# Shaping a minibinder against a DUF669 protein

The target is a DUF669 domain-containing protein from the bacterial family Alcaligenaceae. The site considered here spans several strands and neighboring loops, mixing lysines and arginines with aromatic side chains and exposed backbone.

Target sequence: MRNYEFNEESARQAGASNYIDASGKYKGAFTLAKQVISRKGTEGIEFSFEADDGRTANFLQLWTFDADGKPLYGKKVLDALLCCARLKTLTAKEETIQGKNGPEKAIVFPGLVGRKIGLLLQKEGYIKSNGDPGYKFNIYASFHADTELMAVELLDGKTAPEMLPKVLEGMADKPAPTARQTTSQTTAMSENPADDW

Starting binder, a helical miniprotein of 76 residues: GYEEKRKEILEKGKKLTPKMVDDALDEAEISGFREDIEDIAKLSDDELIKNVQKLPPAQQIYGYYLLYKQEEERQQ

Predicted structure:
Amino acid sequence: MRNYEFNEESARQAGASNYIDASGKYKGAFTLAKQVISRKGTEGIEFSFEADDGRTANFLQLWTFDADGKPLYGKKVLDALLCCARLKTLTAKEETIQGKNGPEKAIVFPGLVGRKIGLLLQKEGYIKSNGDPGYKFNIYASFHADTELMAVELLDGKTAPEMLPKVLEGMADKPAPTARQTTSQTTAMSENPADDW
Amino acid sequence: GYEEKRKEILEKGKKLTPKMVDDALDEAEISGFREDIEDIAKLSDDELIKNVQKLPPAQQIYGYYLLYKQEEERQQ
Repeated sequence: MRNYEFNEESARQAGASNYIDASGKYKGAFTLAKQVISRKGTEGIEFSFEADDGRTANFLQLWTFDADGKPLYGKKVLDALLCCARLKTLTAKEETIQGKNGPEKAIVFPGLVGRKIGLLLQKEGYIKSNGDPGYKFNIYASFHADTELMAVELLDGKTAPEMLPKVLEGMADKPAPTARQTTSQTTAMSENPADDW
Repeated sequence: GYEEKRKEILEKGKKLTPKMVDDALDEAEISGFREDIEDIAKLSDDELIKNVQKLPPAQQIYGYYLLYKQEEERQQ
């Protein structure tokens, strides 16, 4: 038998978001990895990630091949990620998953699901259609969760995680793109290599 | 003011070709702002005029196009 006492701070936590909300270093595992194809045929993988503390980041994307099958920079990021997850092959499988409008078929990569991985996630801001601030996360870097070694260190047989602290120190939030420019503002934003599409 | 801003926005939308809009939607999808595209389509003209110039560049192009197409429909 337990008597309950009201706690104001606990009450404020009811309904709190369970999402990752800051740029940073996170250890966890992917909960989904699925193929995505853009309207013009660019191919990539979309991830859902759950950190060890239970917070999630969804819609993390790496664009790996253009419409003609030419590899993009996201393929290099994917290969480093696979190295850090200690996975040499990423096998595609068709599965039924829960989509926005009920069950849907998707091409997924189950070999990544549940594997421990470290991610540096970079927050990128924008202004939503209703005028409120919004954000998304970019996979800035990956690392092996247990050792904190990055892909090149793993491949070189290093035992001390010297790169990750330096890469993390250099990571900053991306500010929202400005909306004040003419049609050529897209070109100005495209000069950032990460946003050059 | 408002009417001058509205006319400026409509002129930008009038200059857009279907190819420019299709390219912008692909860019928006690749950049990861895709969810906001559906929200833009749900806005009233007044809401979109208020916010369109604050949006990411590809979403701006889509917003200008929607405003122009809706105005074009009213003229018919």

All structures here, and all verdicts on whether a mutation helps or harms binding, come from computation rather than measurement.

In the starting model, the binder's helix 2 lays acidic side chains against target Arg39 and Lys40, while helices 3 and 4 meet the target stretch from Tyr126 to Ser129. Each trial makes one mutation in the parent, the best design up to that point.

## Helices 2 and 3

Trial 1, Met20Glu, leaves predicted binding about the same. Neither residue makes a steady target contact from this spot on helix 2. The pose shifts, bringing binder Pro57 against target Thr178 and Ala179 and breaking the salt bridge from binder Glu38 to target Lys100. These changes may offset each other, and the mutation is not kept.

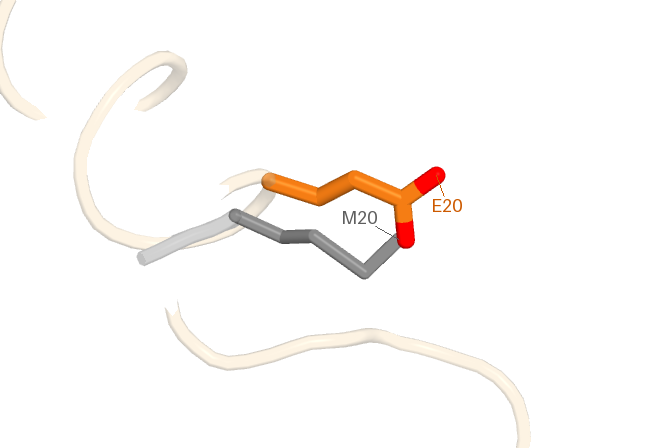
Met20Glu, with the old side chain in gray and the new in orange; target residues, blue in close-ups, are too distant to appear here. These views use one predicted model apiece and draw its polar contacts as dashes; the text follows the consensus of the predictions, so the two can differ.

With Asp36His, in trial 2, the design is predicted to bind far worse. The aspartate on helix 3 rests against target Lys128 and Ser129 and hydrogen-bonds to the serine, including its backbone. The histidine variant cannot be placed reliably on the target. A bulkier, mostly neutral ring is probably a poor substitute for a compact carboxylate beside this loop.

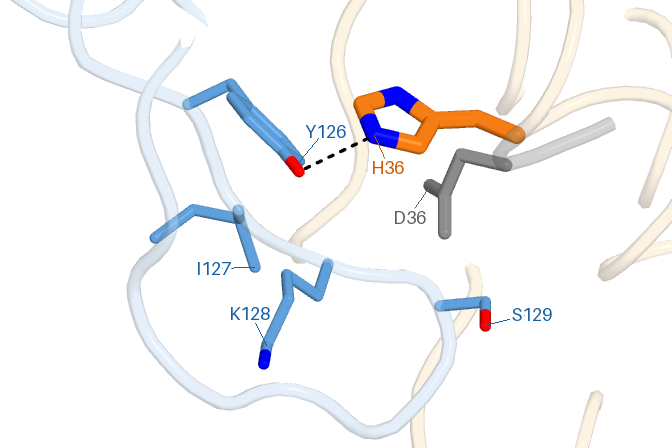
Asp36His with target Tyr126, Ile127, Lys128 and Ser129.

Trial 3 makes Ser31Ala, which is predicted to bind better and is carried forward. This helix 2 position hydrogen-bonds to target Lys136 through its backbone, so the bond survives removal of the hydroxyl. Elsewhere, binder Ile40 and Leu55 settle against target Ser129, and Leu55 replaces binder Lys54 against target Ile127. Alanine favors helices, which may help seat the binder.

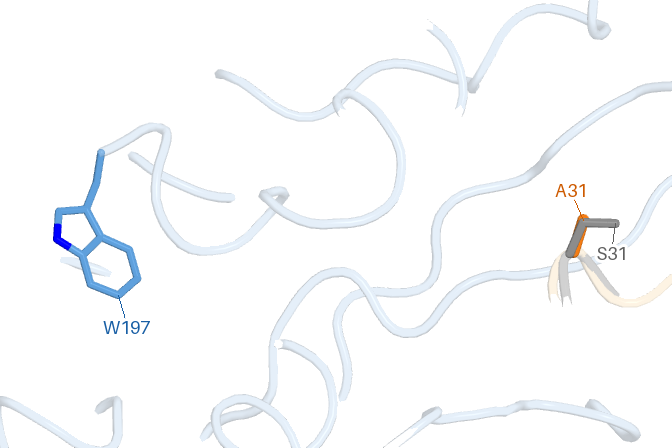
Ser31Ala with target Trp197.

Trial 4 applies Met20Glu to the new parent, and the result is predicted to bind more tightly. Glu20 only grazes target Arg180, but binder Glu27 now lies against target Arg180 and Gln181 and hydrogen-bonds to the latter's backbone. Binder Leu55 and Pro56 lose touch with target Ser129 and Pro177, respectively. The benefit looks indirect and, given trial 1, dependent on the surrounding sequence. Glu20 joins Ala31 in the parent.

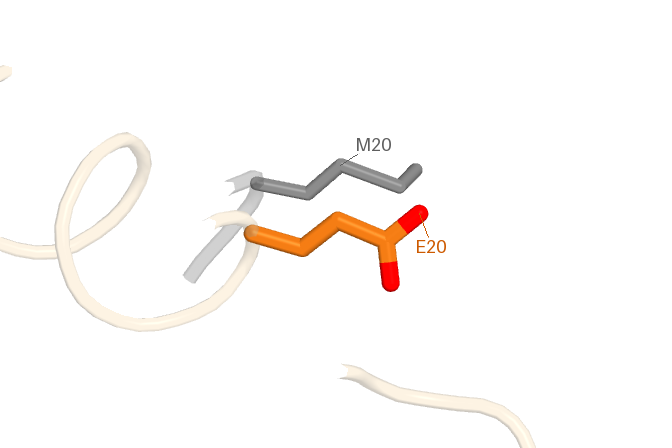
Met20Glu, with no target residue near enough to draw.

## Around target Ser129 and Trp63

Asn51Leu, in trial 5, is predicted to bind far more weakly. In the parent, this helix 4 asparagine hydrogen-bonds to the backbone of target Ser129; with leucine, no dependable binding pose emerges. Leucine is similar in size but its side chain cannot hydrogen-bond, suggesting that polarity matters here.

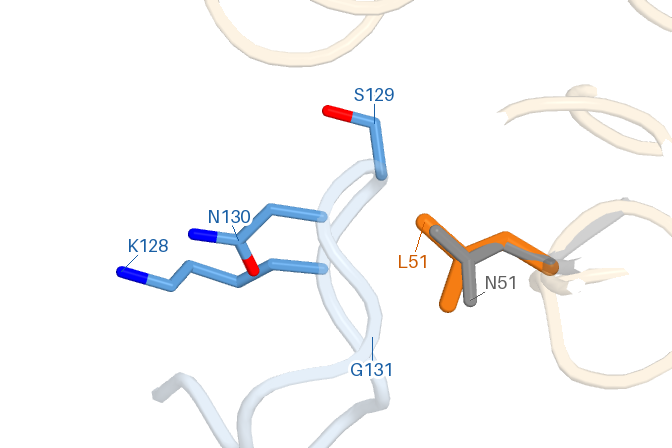
Asn51Leu laid onto the parent's pose, with target Lys128, Ser129, Asn130 and Gly131.

In trial 6, Ile30Lys is predicted to bind worse. Like isoleucine, the lysine on helix 2 nestles against target Ser38, Thr42 and Trp63 and makes a backbone hydrogen bond to Trp63. However, binder Glu27 loses its packing and salt bridge with target Arg180 and its hydrogen bond to target Gln181. Those losses, or the cost of tucking a charge into a partly nonpolar patch, could account for the decline.

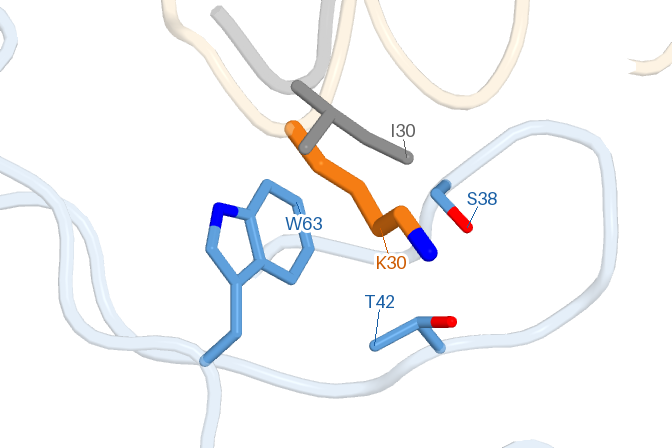
Ile30Lys with target Ser38, Thr42 and Trp63.

Trial 7 introduces Leu55Trp, and the design is predicted to bind better. From its binder loop, leucine touches only target Ile127. Tryptophan keeps that contact, reaches target Ser129 and hydrogen-bonds to the backbone of Lys128 and Ser129, while binder Pro56 regains target Pro177.

In exchange, binder Asn51 loses its hydrogen bond to target Ser129, and binder Asp36 holds that serine only by the backbone. The indole, a broad surface with its own hydrogen-bond donor, seems to more than repay these losses. Trp55 is added to the parent.

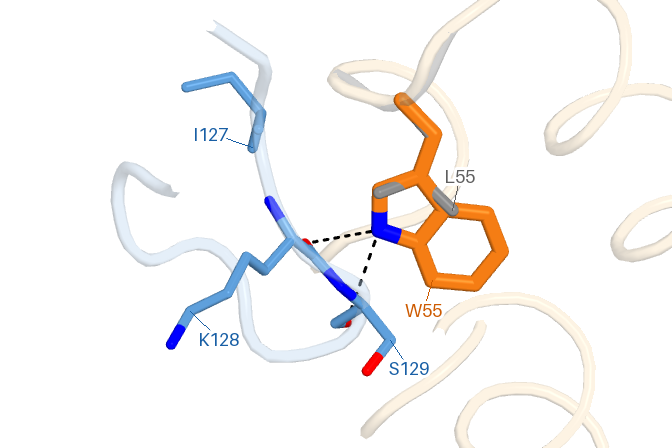
Leu55Trp with target Ile127, Lys128 and Ser129.

Asp36Ala, the mutation in trial 8, is predicted to bind much worse. The aspartate's hydrogen bond to the target Ser129 backbone disappears, and alanine makes no lasting contact in its place. Binder Ile40 and Lys54 also come away from target Ser129 and Ile127, respectively. Since a larger and a smaller replacement both fare badly, the carboxylate itself is probably what counts.

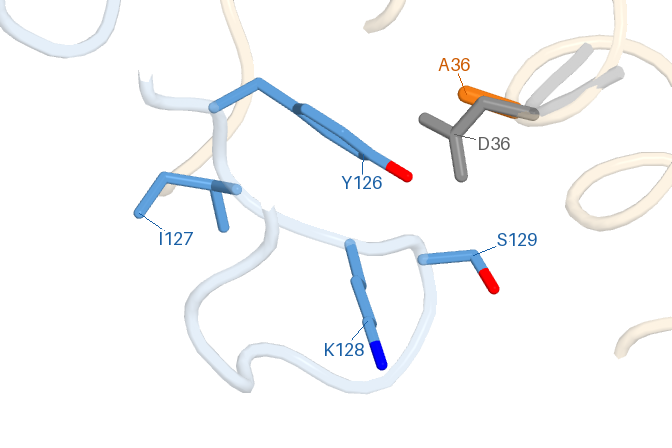
Asp36Ala with target Tyr126 through Ser129.

## Charged side chains facing target Ser38 to Glu46

Trial 9 tests Arg34Lys, with little change in predicted binding. The arginine on helix 3 forms a salt bridge with target Glu46, whereas lysine finds no steady partner. That bridge apparently adds little, as is common when water competes for both charges. The parent keeps arginine.

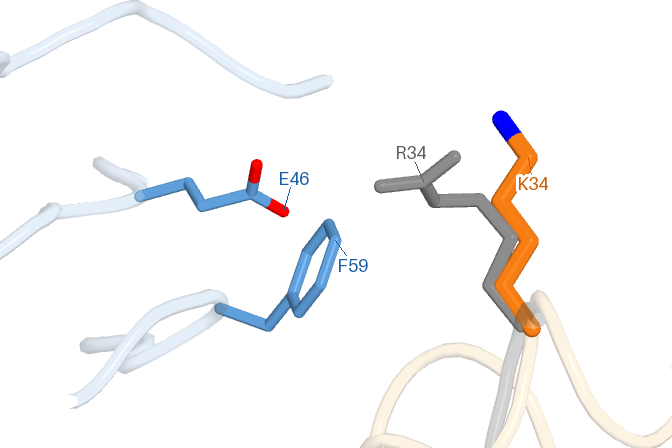
Arg34Lys with target Glu46 and Phe59.

In trial 10, the Asp26Lys variant is predicted to bind far more weakly. Asp26, on helix 2, hydrogen-bonds to target Ser38 and to the backbone of Arg39 and Lys40, fitting closely against both basic residues. The variant has no convincing docked arrangement. The likely reason is that lysine's side chain cannot accept hydrogen bonds and brings positive charge to an already positive loop.

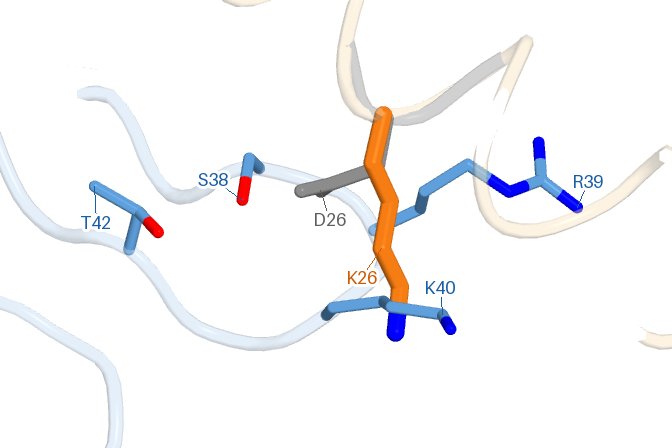
Asp26Lys laid onto the parent's pose, with target Ser38, Arg39, Lys40 and Thr42.

## The strands carrying target Lys136 and Phe59

Ala31Tyr, in trial 11, is predicted to bind worse. The backbone hydrogen bond to target Lys136 persists and the tyrosine adds contact with target Gln181, but binder Pro56 parts from target Pro177. The ring may gain its contact by disturbing the fit of that target loop.

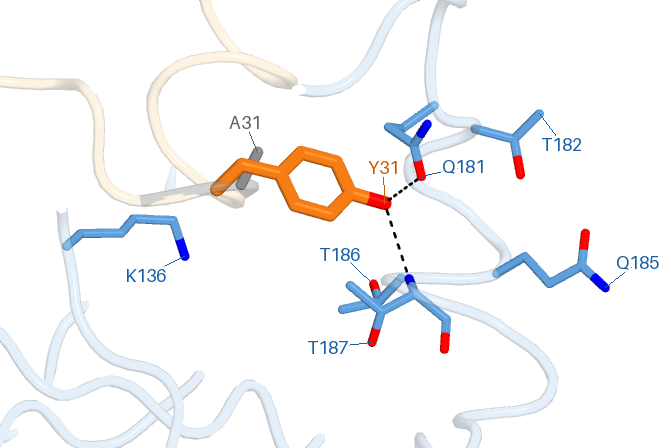
Ala31Tyr with nearby target residues, including Lys136, Gln181 and Gln185.

Trial 12 makes Ala31Trp, which is predicted to bind far worse. Again the bond to target Lys136 remains. Tryptophan presses against target Glu124 and binder Asp36 recovers packing with target Ser129, yet binder Glu35 leaves target Phe59 and binder Pro56 leaves target Pro177. The penalty grows from tyrosine to tryptophan, which suggests crowding.

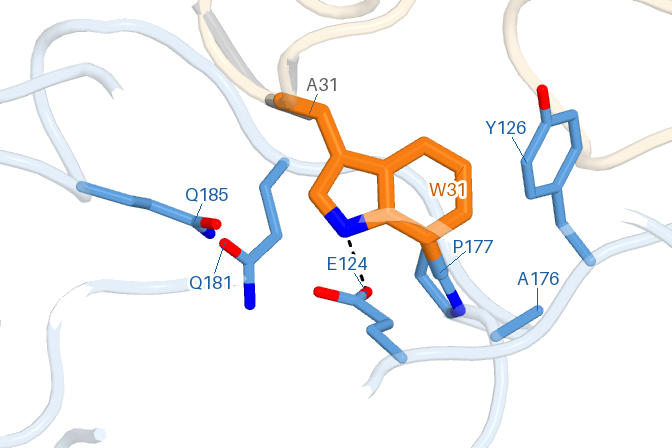
Ala31Trp with nearby target residues, including Glu124, Tyr126 and Pro177.

With Phe33Leu, trial 13 yields a design predicted to bind much more weakly. The phenylalanine on helix 3 lies against target Tyr126 and Lys136, while leucine reaches only Tyr126. Binder Pro56 also loses target Pro177, although binder Glu29 gains packing with target Arg39. A flat aromatic ring probably spans the tyrosine and the lysine's hydrocarbon stem in a way that leucine cannot.

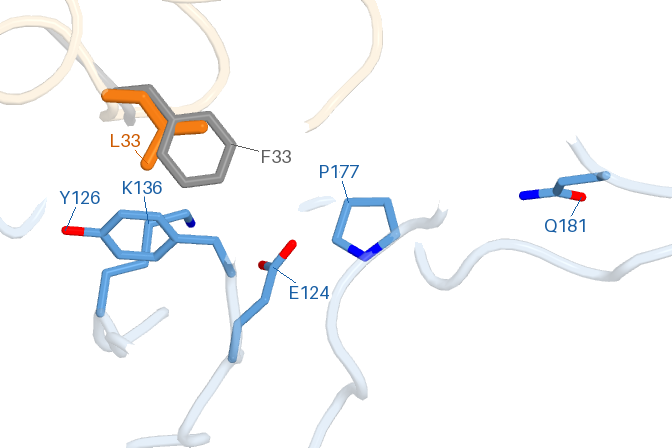
Phe33Leu with target Glu124, Tyr126, Lys136, Pro177 and Gln181.

Glu35Val, in trial 14, is predicted to bind far worse. The glutamate on helix 3 leans on target Phe59, and the valine variant settles into no trustworthy pose. That contact alone hardly explains so large an effect. Valine's lower helix propensity, or the loss of negative charge near target Lys100, may contribute.

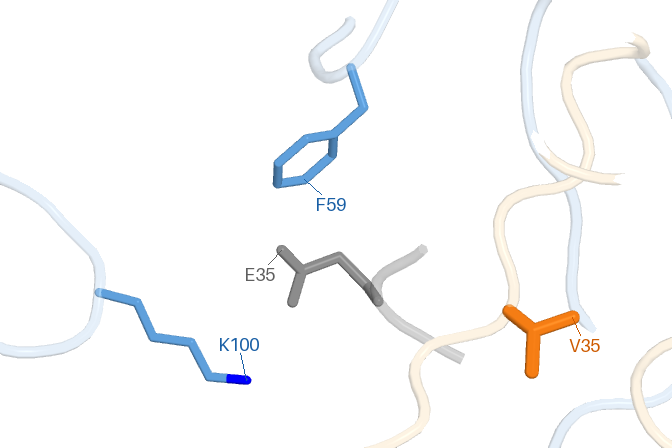
Glu35Val laid onto the parent's pose, with target Phe59 and Lys100.

## Along helices 4 and 2

Trial 15 reverses a charge with Lys54Glu, and the design is predicted to bind more weakly. Both side chains touch target Ile127 from helix 4, and nothing else changes, so the contacts do not explain the result.

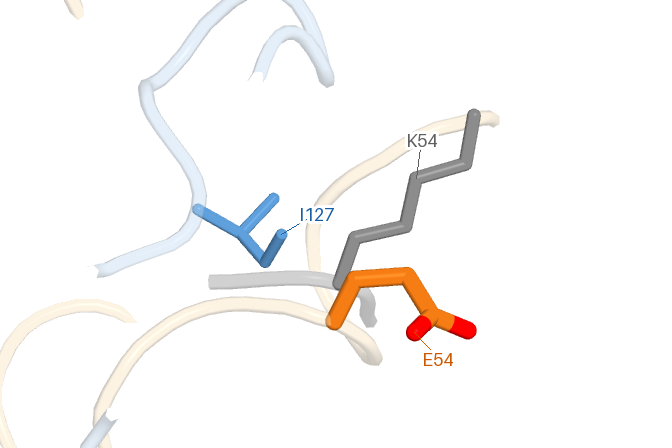
Lys54Glu with target Ile127.

In trial 16, Lys19Tyr is predicted to bind about as well as the parent. It removes a positive charge on helix 2 that sits close to target Lys40, but tyrosine makes no stable contact. Binder Glu29 shifts its packing from target Ser38 to Arg39, and binder Arg34 gains a hydrogen bond to the target Ile37 backbone. The repulsion was presumably mild, and Lys19 stays.

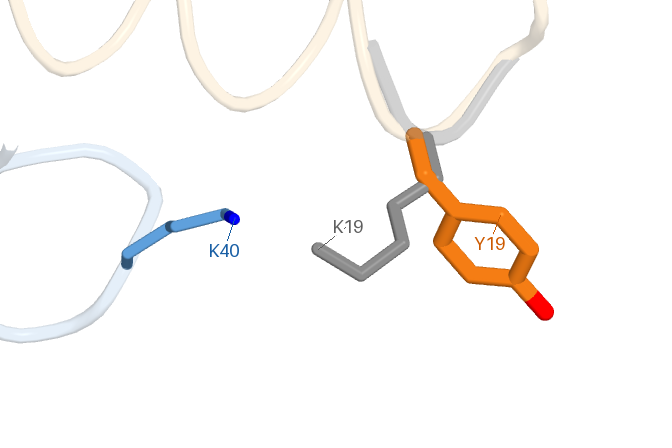
Lys19Tyr with target Lys40.

Ala31Thr, in trial 17, is predicted to bind worse. The backbone hydrogen bond to target Lys136 is unchanged, and the contacts offer no explanation. With serine, threonine, tyrosine and tryptophan all trailing alanine, a reasonable inference is that this position suits a small, helix-favoring residue.

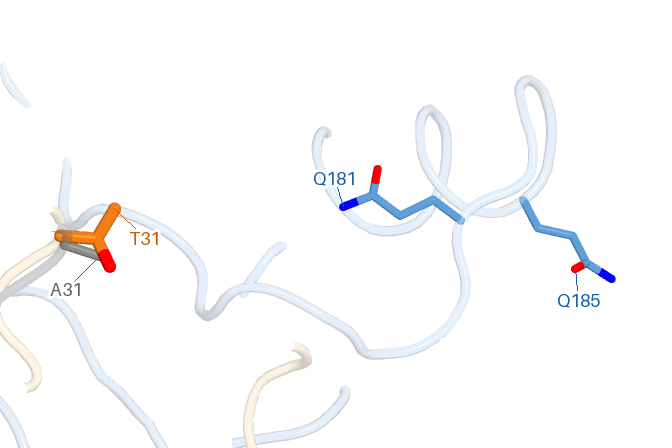
Ala31Thr with target Gln181 and Gln185.

## What this target wants from a binder

The best design is the one from trial 7. It combines Met20Glu, Ser31Ala and Leu55Trp and is predicted to bind far better than the starting design, with a confidently modelled interface.

Final sequence: GYEEKRKEILEKGKKLTPKEVDDALDEAEIAGFREDIEDIAKLSDDELIKNVQKWPPAQQIYGYYLLYKQEEERQQ

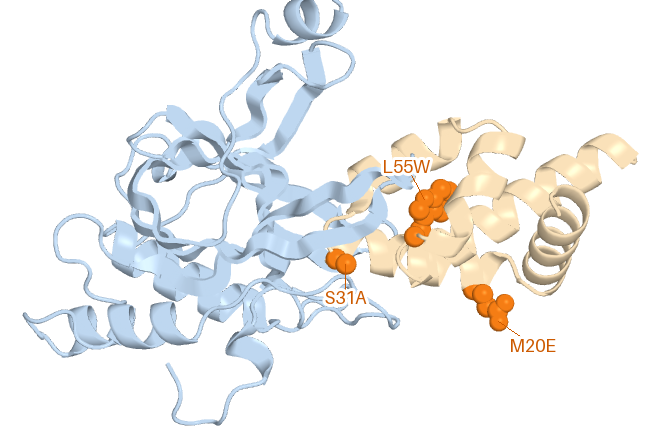
The final complex, with the target in pale blue, the binder in pale orange and the side chains from Met20Glu, Ser31Ala and Leu55Trp as orange spheres.

The predictions favor an acidic face on helix 2 against target Arg39 and Lys40, with binder Asp26 bonding to the loop backbone and Asp22 and Asp23 forming salt bridges. Nearby, they favor nonpolar Ile30 against target Trp63, alanine at binder position 31 and aromatic Phe33 across target Tyr126 and Lys136. Binder Glu20 helps once Ala31 is present, perhaps by letting Glu27 engage target Arg180.

Along target Ile127 to Asn130, the models prefer packing combined with polar groups: a carboxylate at binder position 36, tryptophan at 55 and, at least before Trp55 is added, asparagine over leucine at 51. They also favor keeping binder Glu35 and Lys54, for less clear reasons, while positions 19 and 34 tolerate the replacements tried.

In the binder, the predictions argue against positive charge at 26 or 30, bulky or hydroxyl-bearing side chains at 31, loss of the ring at 33, and giving up the acidic residues at 35 and 36.